Engineer: The target is an HTH MarR-type domain-containing protein from Pseudomonadota, possibly a single domain of it: MPIRSKCACTRVRRAARVLTSLYDEALATTGLTIAQFALLRAVGRLETPNVSELAEEMALERSTLGRNVLVLQRMRLLDVTEGDDLRARRITMTTRAQRLVSSCLPKWEQAQRKVEARLGKEGVSTLFGLLERLEAVT

The starting binder is a nanobody, numbered sequentially along its chain: EVQLQESGGGLVQAGGSLRLSCAASGSIFGLIPDGWYRQAPGKQREVVAVILSDGDTAYVDSVKGRFTISRDNAKNTVYLQMNSLKPEDTAVYYCNVNDDRNLFFEEWGKGTLVTVSS

Predicted structure:
Amino acid sequence: MPIRSKCACTRVRRAARVLTSLYDEALATTGLTIAQFALLRAVGRLETPNVSELAEEMALERSTLGRNVLVLQRMRLLDVTEGDDLRARRITMTTRAQRLVSSCLPKWEQAQRKVEARLGKEGVSTLFGLLERLEAVT
Amino acid sequence: EVQLQESGGGLVQAGGSLRLSCAASGSIFGLIPDGWYRQAPGKQREVVAVILSDGDTAYVDSVKGRFTISRDNAKNTVYLQMNSLKPEDTAVYYCNVNDDRNLFFEEWGKGTLVTVSS
């Protein structure tokens, strides 16, 4: 085994890149990336969030979230209501997005099973607990 | 480590034009700059334009028809042609490297200031 970095940030970023590739491969035929799928799922969970609420949920800067919403709007997967106050604008999934997310779920579950096979059920639970603790550092 | 260099900003009168450039160098993991963002005085940074891997583009409504994003993949460079500039376009403009699979911006440069006088 090659010697690996002891930097927590480096290790997590490498793991995230590997997982992103795994999930993107599982979703490859759908036209969505794992990041786009996750964002659409978050919109569904939050029921008509504004940009700030969605950015907080995704732990993203508002400008990064705005970029991704713009892309998904162009793909006709999100609608943003018009309004004079940008904070009052609400984000919803289109019917097309709802159907696409539903068709993606089995493929996403295949990726989840690969992760579970590598780590075991207890390993996944431990990983999520550790990640939650890391996110609380800020 | 990614290094981004925005250039082309300046002072221009309303109705004028500027062309911004952003060159990426360093370790960018095969990613190319794909978007322009701006931060007006006292406001949060916001997206202006994006160009996707297939070359398709998207713009915020306030700049559609006036701004054009383009990319030179051989030079790892993204451009923003800004025409018919308005005082409301006054801001520091930033580019960033973003991947449709990755929701994180990892580095921002100092940006390039665009000032549009009336």
């Amino acid at each position: 085994m090659p010697i690996r970095s002891k930097c927590a940030c480096t290790r997590v970023r490498r793991a995230a890149r590997v997982l992103t590739s795994l999930y993107d491969e599982a979703l490859a035929t759908t036209g969505l990336t794992i990041a786009q799928f996750a964002l659409l799922r978050a919109v569904g969970r939050l029921e008509t969030p504004n940009v700030s609420e969605l950015a907080e949920e995704m732990a993203l800067e508002r400008s990064t979230l705005g970029r991704n919403v713009l892309v998904l709007q162009r793909m006709r997967l999100l609608d943003v209501t018009e309004g004079d106050d940008l904070r009052a604008r609400r984000i919803t999934m289109t019917t097309r997005a709802q159907r696409l997310v539903s068709s993606c779920l089995p493929k996403w579950e295949q990726a989840q099973r690969k992760v579970e096979a590598r780590l075991g059920k207890e390993g996944v639970s431990t990983l999520f607990g550790l990640l939650e603790r890391l996110e609380a550092v800020t | 480590e990614v290094q981004l260099q925005e250039s082309g900003g300046g002072l221009v009168q309303a109705g004028g034009s500027l062309r911004l450039s952003c060159a990426a160098s360093g370790s960018i993991f095969g990613l190319i700059p794909d978007g322009w963002y701006r931060q007006a005085p006292g406001k949060q940074r916001e997206v202006v334009a994006v160009i996707l891997s297939d070359g398709d583009t998207a713009y915020v409504d306030s700049v559609k028809g006036r701004f054009t994003i383009s990319r030179d993949n051989a030079k790892n460079t993204v451009y923003l042609q800004m025409n018919s500039l308005k005082p409301e376009d006054t801001a520091v403009y930033y580019c960033n490297v973003n991947d449709d699979r990755n929701l994180f911006f990892e580095e921002w440069g100092k940006g390039t200031l665009v000032t549009v006088s009336s």

Where does it sit?

Analyst: On a mostly helical surface rich in arginine. Target R67 is central, forming salt bridges with binder D34 in CDR1 and D100 in CDR3. The binder's framework and CDR2 cover the target stretch from R62 to R74, while CDR3 reaches target R13, D24, A35, L60 and N68. All structures and binding effects here are computed rather than measured, so they may be mistaken.

Engineer: The first trial is A58D, in the binder's CDR2. What happens?

Analyst: It underperforms the starting design in silico. Binder A58 rests against target L70 and R74, and with aspartate there the complex cannot be placed reliably. A nearby arginine might seem to invite an acid, but a carboxylate probably sits poorly against leucine, in a space that suits a methyl group. The start remains the working design.

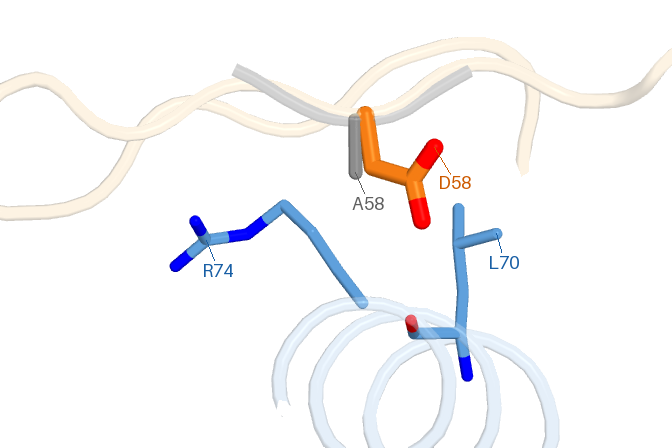
A58D laid onto the earlier design's pose beside target L70 and R74, with the old side chain gray, the new one orange and target residues blue. Here and below, any dashes link polar atoms that lie close in one sampled model; the text counts only contacts that most of the models share.

Engineer: What about D100Q, in CDR3?

Analyst: The replacement is predicted to be tolerated, with no real change. Binder D100 pairs with target R67, whereas neutral glutamine only grazes it, and binder F104 also loses contact with target L60. This salt bridge therefore appears dispensable, perhaps because binder D34 also pairs with R67. The working design keeps D100.

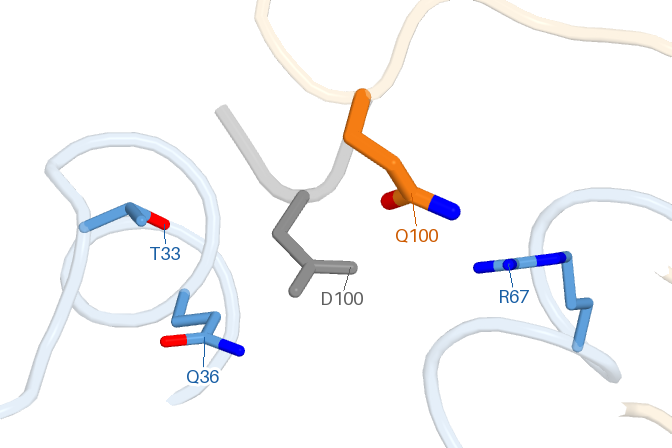
Close-up of D100Q with target T33, Q36 and R67.

Engineer: How does T57N fare, in CDR2?

Analyst: Predicted affinity falls, and T57 stays. The threonine makes only glancing contact with target R74, yet the asparagine variant has no dependable pose. So faint a contact does not explain the loss. Threonine branches at its beta carbon, which favors an extended backbone, so the effect may lie in the binder's own shape.

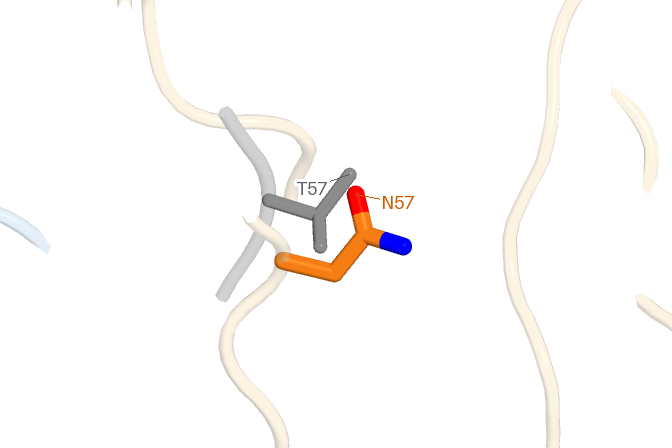
Close-up of T57N, with no target residue near enough to be drawn.

Engineer: And N98Y, in CDR3?

Analyst: It is expected to help, and it becomes the working design. Binder N98 lies against target R67. Tyrosine keeps that contact, extends to target T64 and hydrogen-bonds to target N68, although binder F104 lets go of target L60. The likely benefit is that one side chain offers both a flat ring for the arginine to lie along and a polar tip for the asparagine.

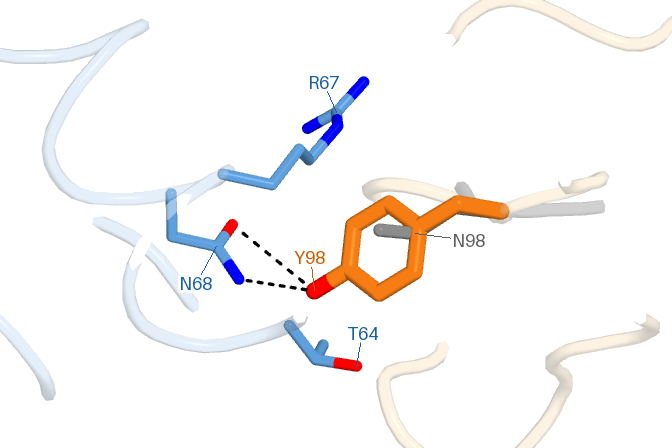
Close-up of N98Y with target T64, R67 and N68.

Engineer: With Y98 in place, what does D100Y do?

Analyst: This one is predicted to be damaging, so it is dropped. The binder trades its salt bridge from D100 to target R67 for contact between the tyrosine and target T33. Since glutamine gives up the same bridge at no apparent cost, the ring's bulk or rigidity is the more plausible problem.

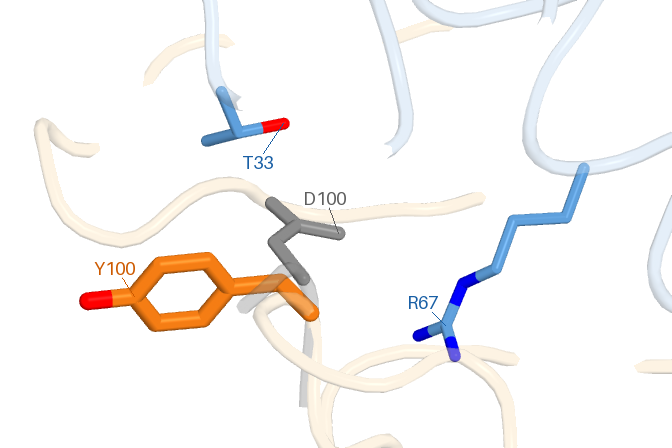
Close-up of D100Y with target T33 and R67.

Engineer: Back in CDR2, what about T57V?

Analyst: Predicted affinity holds steady, and the working design is unchanged. In this design binder T57 hydrogen-bonds to target R74 through the backbone, and valine preserves that bond. Valine has threonine's branched shape without its hydroxyl. Taken with the asparagine result, this suggests that shape matters more here than polarity.

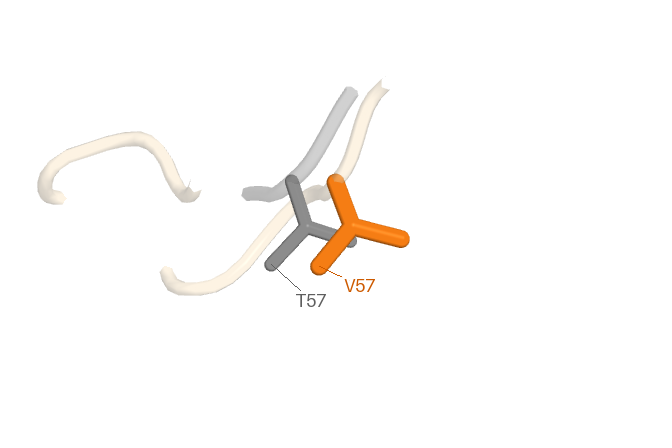
Close-up of T57V, with no target residue close enough to appear.

Engineer: What is the prediction for D100W?

Analyst: It is expected to hurt badly, and it is discarded. In place of the salt bridge between binder D100 and target R67, there is no trustworthy arrangement of the complex to inspect. Tryptophan is larger than tyrosine and fares worse, which fits the idea that this position has little room for a rigid ring.

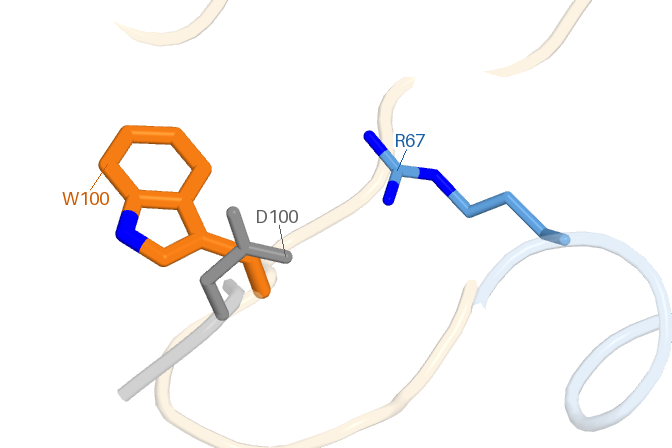
Close-up of D100W with target R67.

Engineer: Next door in CDR3, how does R101N do?

Analyst: It underperforms in silico, so R101 remains. In the working design this arginine only brushes target T20 and D24, and the shorter asparagine retains just the faint touch on T20. Elsewhere, binder D56 stops resting against target R74, and binder D61 comes close to target E82, acid beside acid. A long, positive side chain probably complements D24 even at loose range, though those other changes may contribute to the loss.

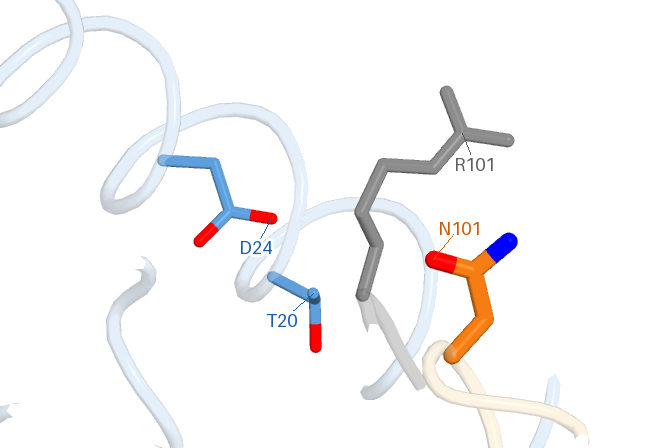
Close-up of R101N with target T20 and D24.

Engineer: What comes of L52F, in CDR2?

Analyst: Predicted affinity falls sharply, and the working design keeps its leucine. Binder L52 makes a hydrophobic contact with target V71, while the phenylalanine variant yields no convincing pose. Both side chains are nonpolar, so I suspect fit: the wider, flat ring may not settle against the helix as leucine does.

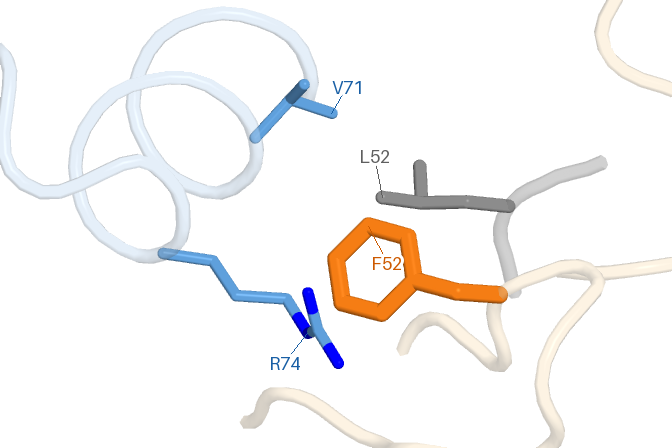
Close-up of L52F with target V71 and R74.

Engineer: Returning to binder position 98, what about Y98M?

Analyst: Methionine underperforms tyrosine in silico and is not kept. It still lies against target T64 and R67, but the hydrogen bond to target N68 is gone. Binder L103 now touches N68, and binder D61 again approaches the like-charged target E82. Covering the same residues seems insufficient without tyrosine's ring and hydroxyl.

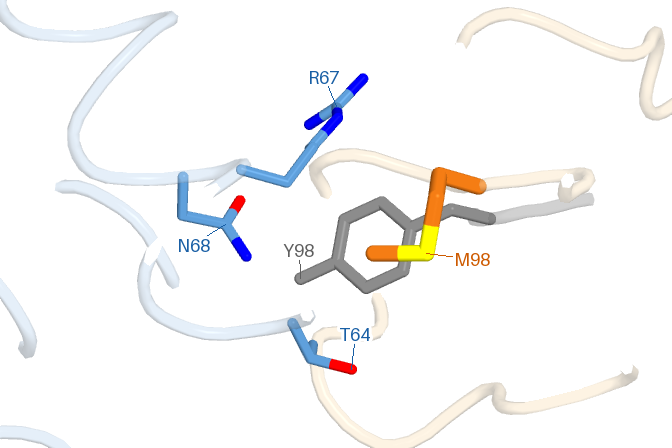
Close-up of Y98M with target T64, R67 and N68.

Engineer: And Y98L?

Analyst: That replacement is expected to hurt, leaving Y98 in place. Leucine holds on to target R67 but loses both T64 and the bond to N68. As with methionine, binder L103 meets N68 and binder D61 nears target E82, and here binder D56 also stops leaning on target R74. Hydrophobicity alone does not appear to be what this position needs.

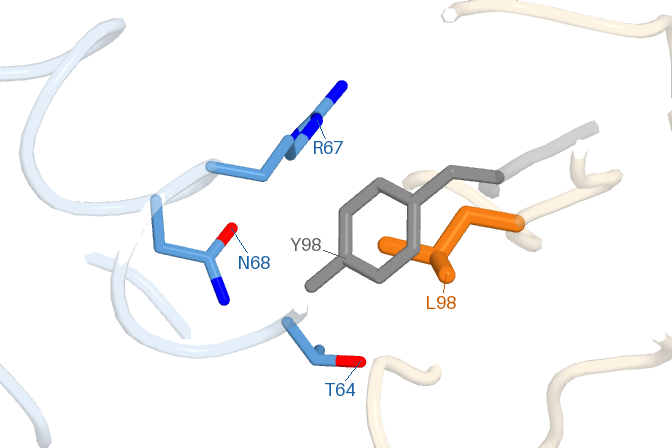
Close-up of Y98L with target T64, R67 and N68.

Engineer: Farther along CDR3, what does F105W do?

Analyst: It is predicted to be damaging, and F105 stays. The phenylalanine has no persistent contact with the target, whereas tryptophan reaches target R13. However, the nanobody shifts, and binder D56 no longer nestles against target R74. A new contact on one side may be costing the fit on the other.

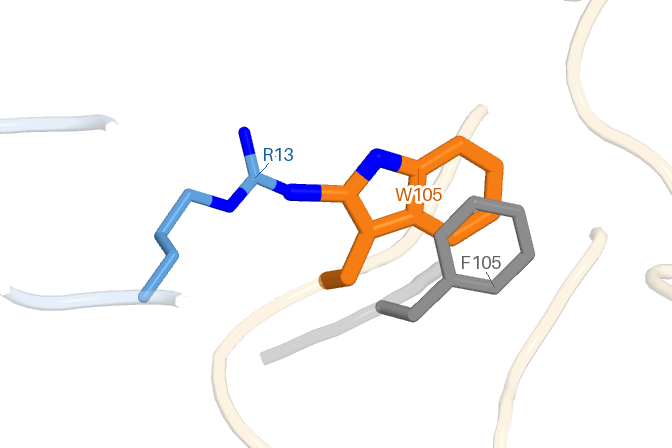
Close-up of F105W with target R13.

Engineer: How does D100E compare?

Analyst: It outperforms the working design in silico and takes its place, with Y98 retained. Although the charge is the same, the salt bridge to target R67 disappears. The longer glutamate instead hydrogen-bonds to target T33 and fits against T33 and A35. Binder F104 gains contact with target A35 and L60, while framework R45 leaves target S63.

My inference is that this spot suits a slim, flexible acid long enough to reach T33. Reach alone seems insufficient, since tyrosine touches T33 and does poorly, and glutamine has the same length but brings no gain.

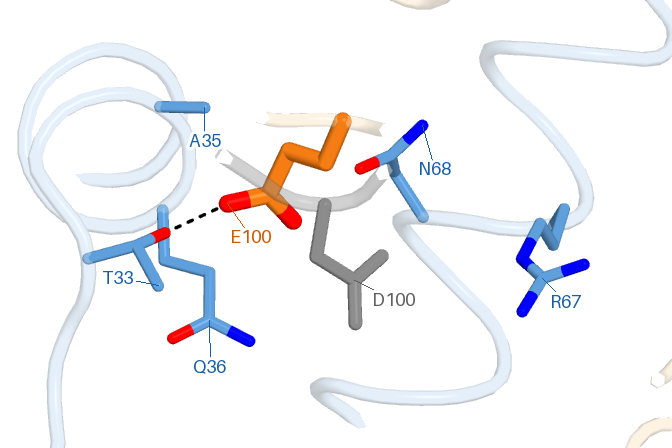
Close-up of D100E with target T33, A35, Q36, R67 and N68.

Engineer: On that background, what about Y98E?

Analyst: Predicted affinity drops steeply, so the tyrosine stays. Binder Y98 lies along target R67 and hydrogen-bonds to N68, but with glutamate the binding geometry is too uncertain to read. The ring is lost, and another acid near binder D34 and E100 may crowd negative charge together. Being close to an arginine does not guarantee that an acid fits.

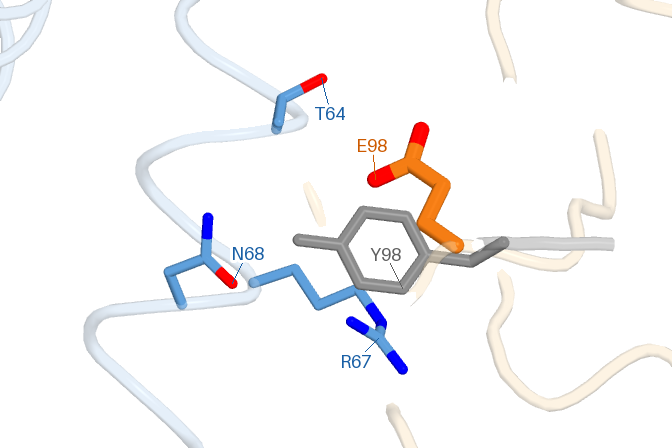
Close-up of Y98E with target T64, R67 and N68.

Engineer: What is the result for S53R, in CDR2?

Analyst: It is predicted to be advantageous, and it joins Y98 and E100 in the working design. Neither the serine nor the arginine makes lasting contact with the target, so the contacts do not explain the gain. An effect on the binder's own loop is possible, but that is speculation.

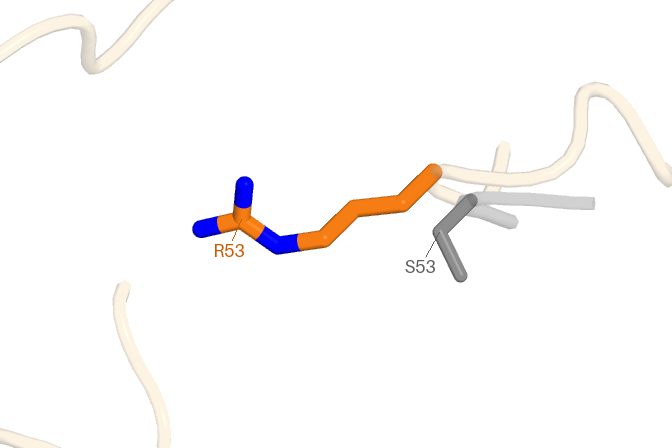
Close-up of S53R, with no target residue within drawing range.

Engineer: And F104Y, in CDR3?

Analyst: The replacement is expected to hurt and is set aside. Binder F104 now nestles among target A35, L60 and T64. Tyrosine loses those contacts and merely skims target R13, while binder E100 is no longer snug against target T33. The added hydroxyl is probably hard to accommodate in this largely nonpolar patch, so the ring goes elsewhere.

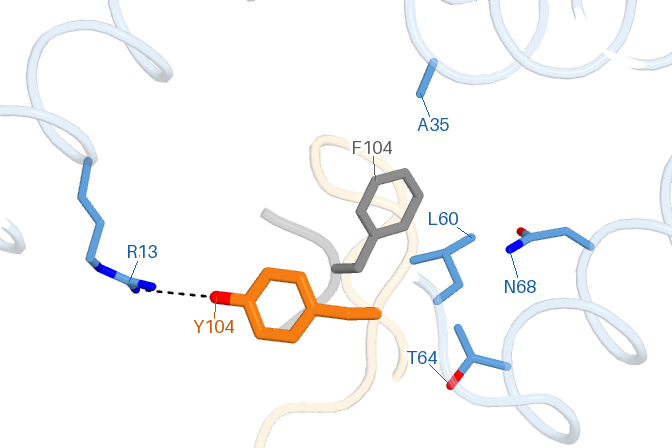
Close-up of F104Y with target R13, A35, L60, T64 and N68.

Engineer: What happens with D34Y, in CDR1?

Analyst: It underperforms by a wide margin in silico, and D34 is retained. The aspartate forms a salt bridge with target R67, while tyrosine finds no stable contact. Binder Y37 and E106 engage R67 instead, through a hydrogen bond and a salt bridge respectively. Meanwhile, binder E100 loses its bond to target T33 and its contact with A35, and binder R101 loses the salt bridge it has with target D24 in this design. D34 may hold R67 in a position on which the CDR3 contacts depend.

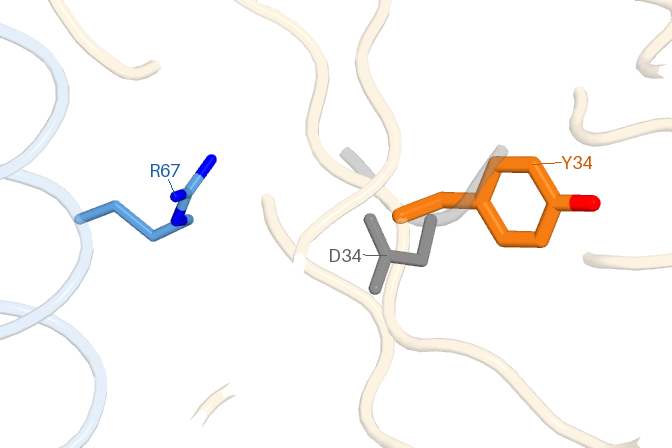
Close-up of D34Y with target R67.

Engineer: Which design comes out best overall?

Analyst: The one carrying S53R/N98Y/D100E: EVQLQESGGGLVQAGGSLRLSCAASGSIFGLIPDGWYRQAPGKQREVVAVILRDGDTAYVDSVKGRFTISRDNAKNTVYLQMNSLKPEDTAVYYCNVYDERNLFFEEWGKGTLVTVSS

It far outperforms the start in silico, although its predicted interface is only moderately confident.

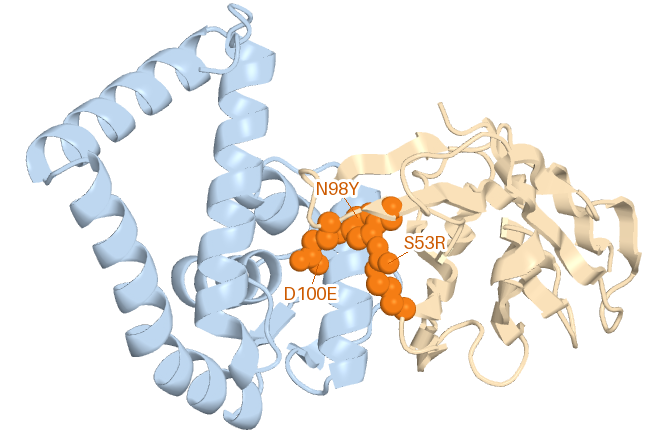
The whole final complex, with the target pale blue, the binder pale orange and the side chains that differ from the start as orange spheres.

Engineer: So what does this target want from a binder?

Analyst: The predictions favor an interface built around target R67, with an aspartate at binder 34 to pair with it and a tyrosine at 98 to lie along it and bond to target N68. Binder Y37, V47 and V50 surround the same arginine, though they go untested. CDR3 does best with glutamate at 100 for target T33, arginine at 101 for target D24, and phenylalanine at 104 for target A35, L60 and T64.

In CDR2, they favor leucine at 52 against target V71, a beta-branched residue at 57, and a small nonpolar residue at 58 against target L70, with binder D56 pairing with target R74. Arginine at 53 is favored for reasons that remain unclear.

They disfavor aromatic rings at binder 34, 52 and 100, larger rings at 104 and 105, and aliphatic substitutes for Y98. Acids at 58 and 98 also fare poorly: even on this arginine-rich surface, a negative charge appears useful only where its shape and surroundings fit.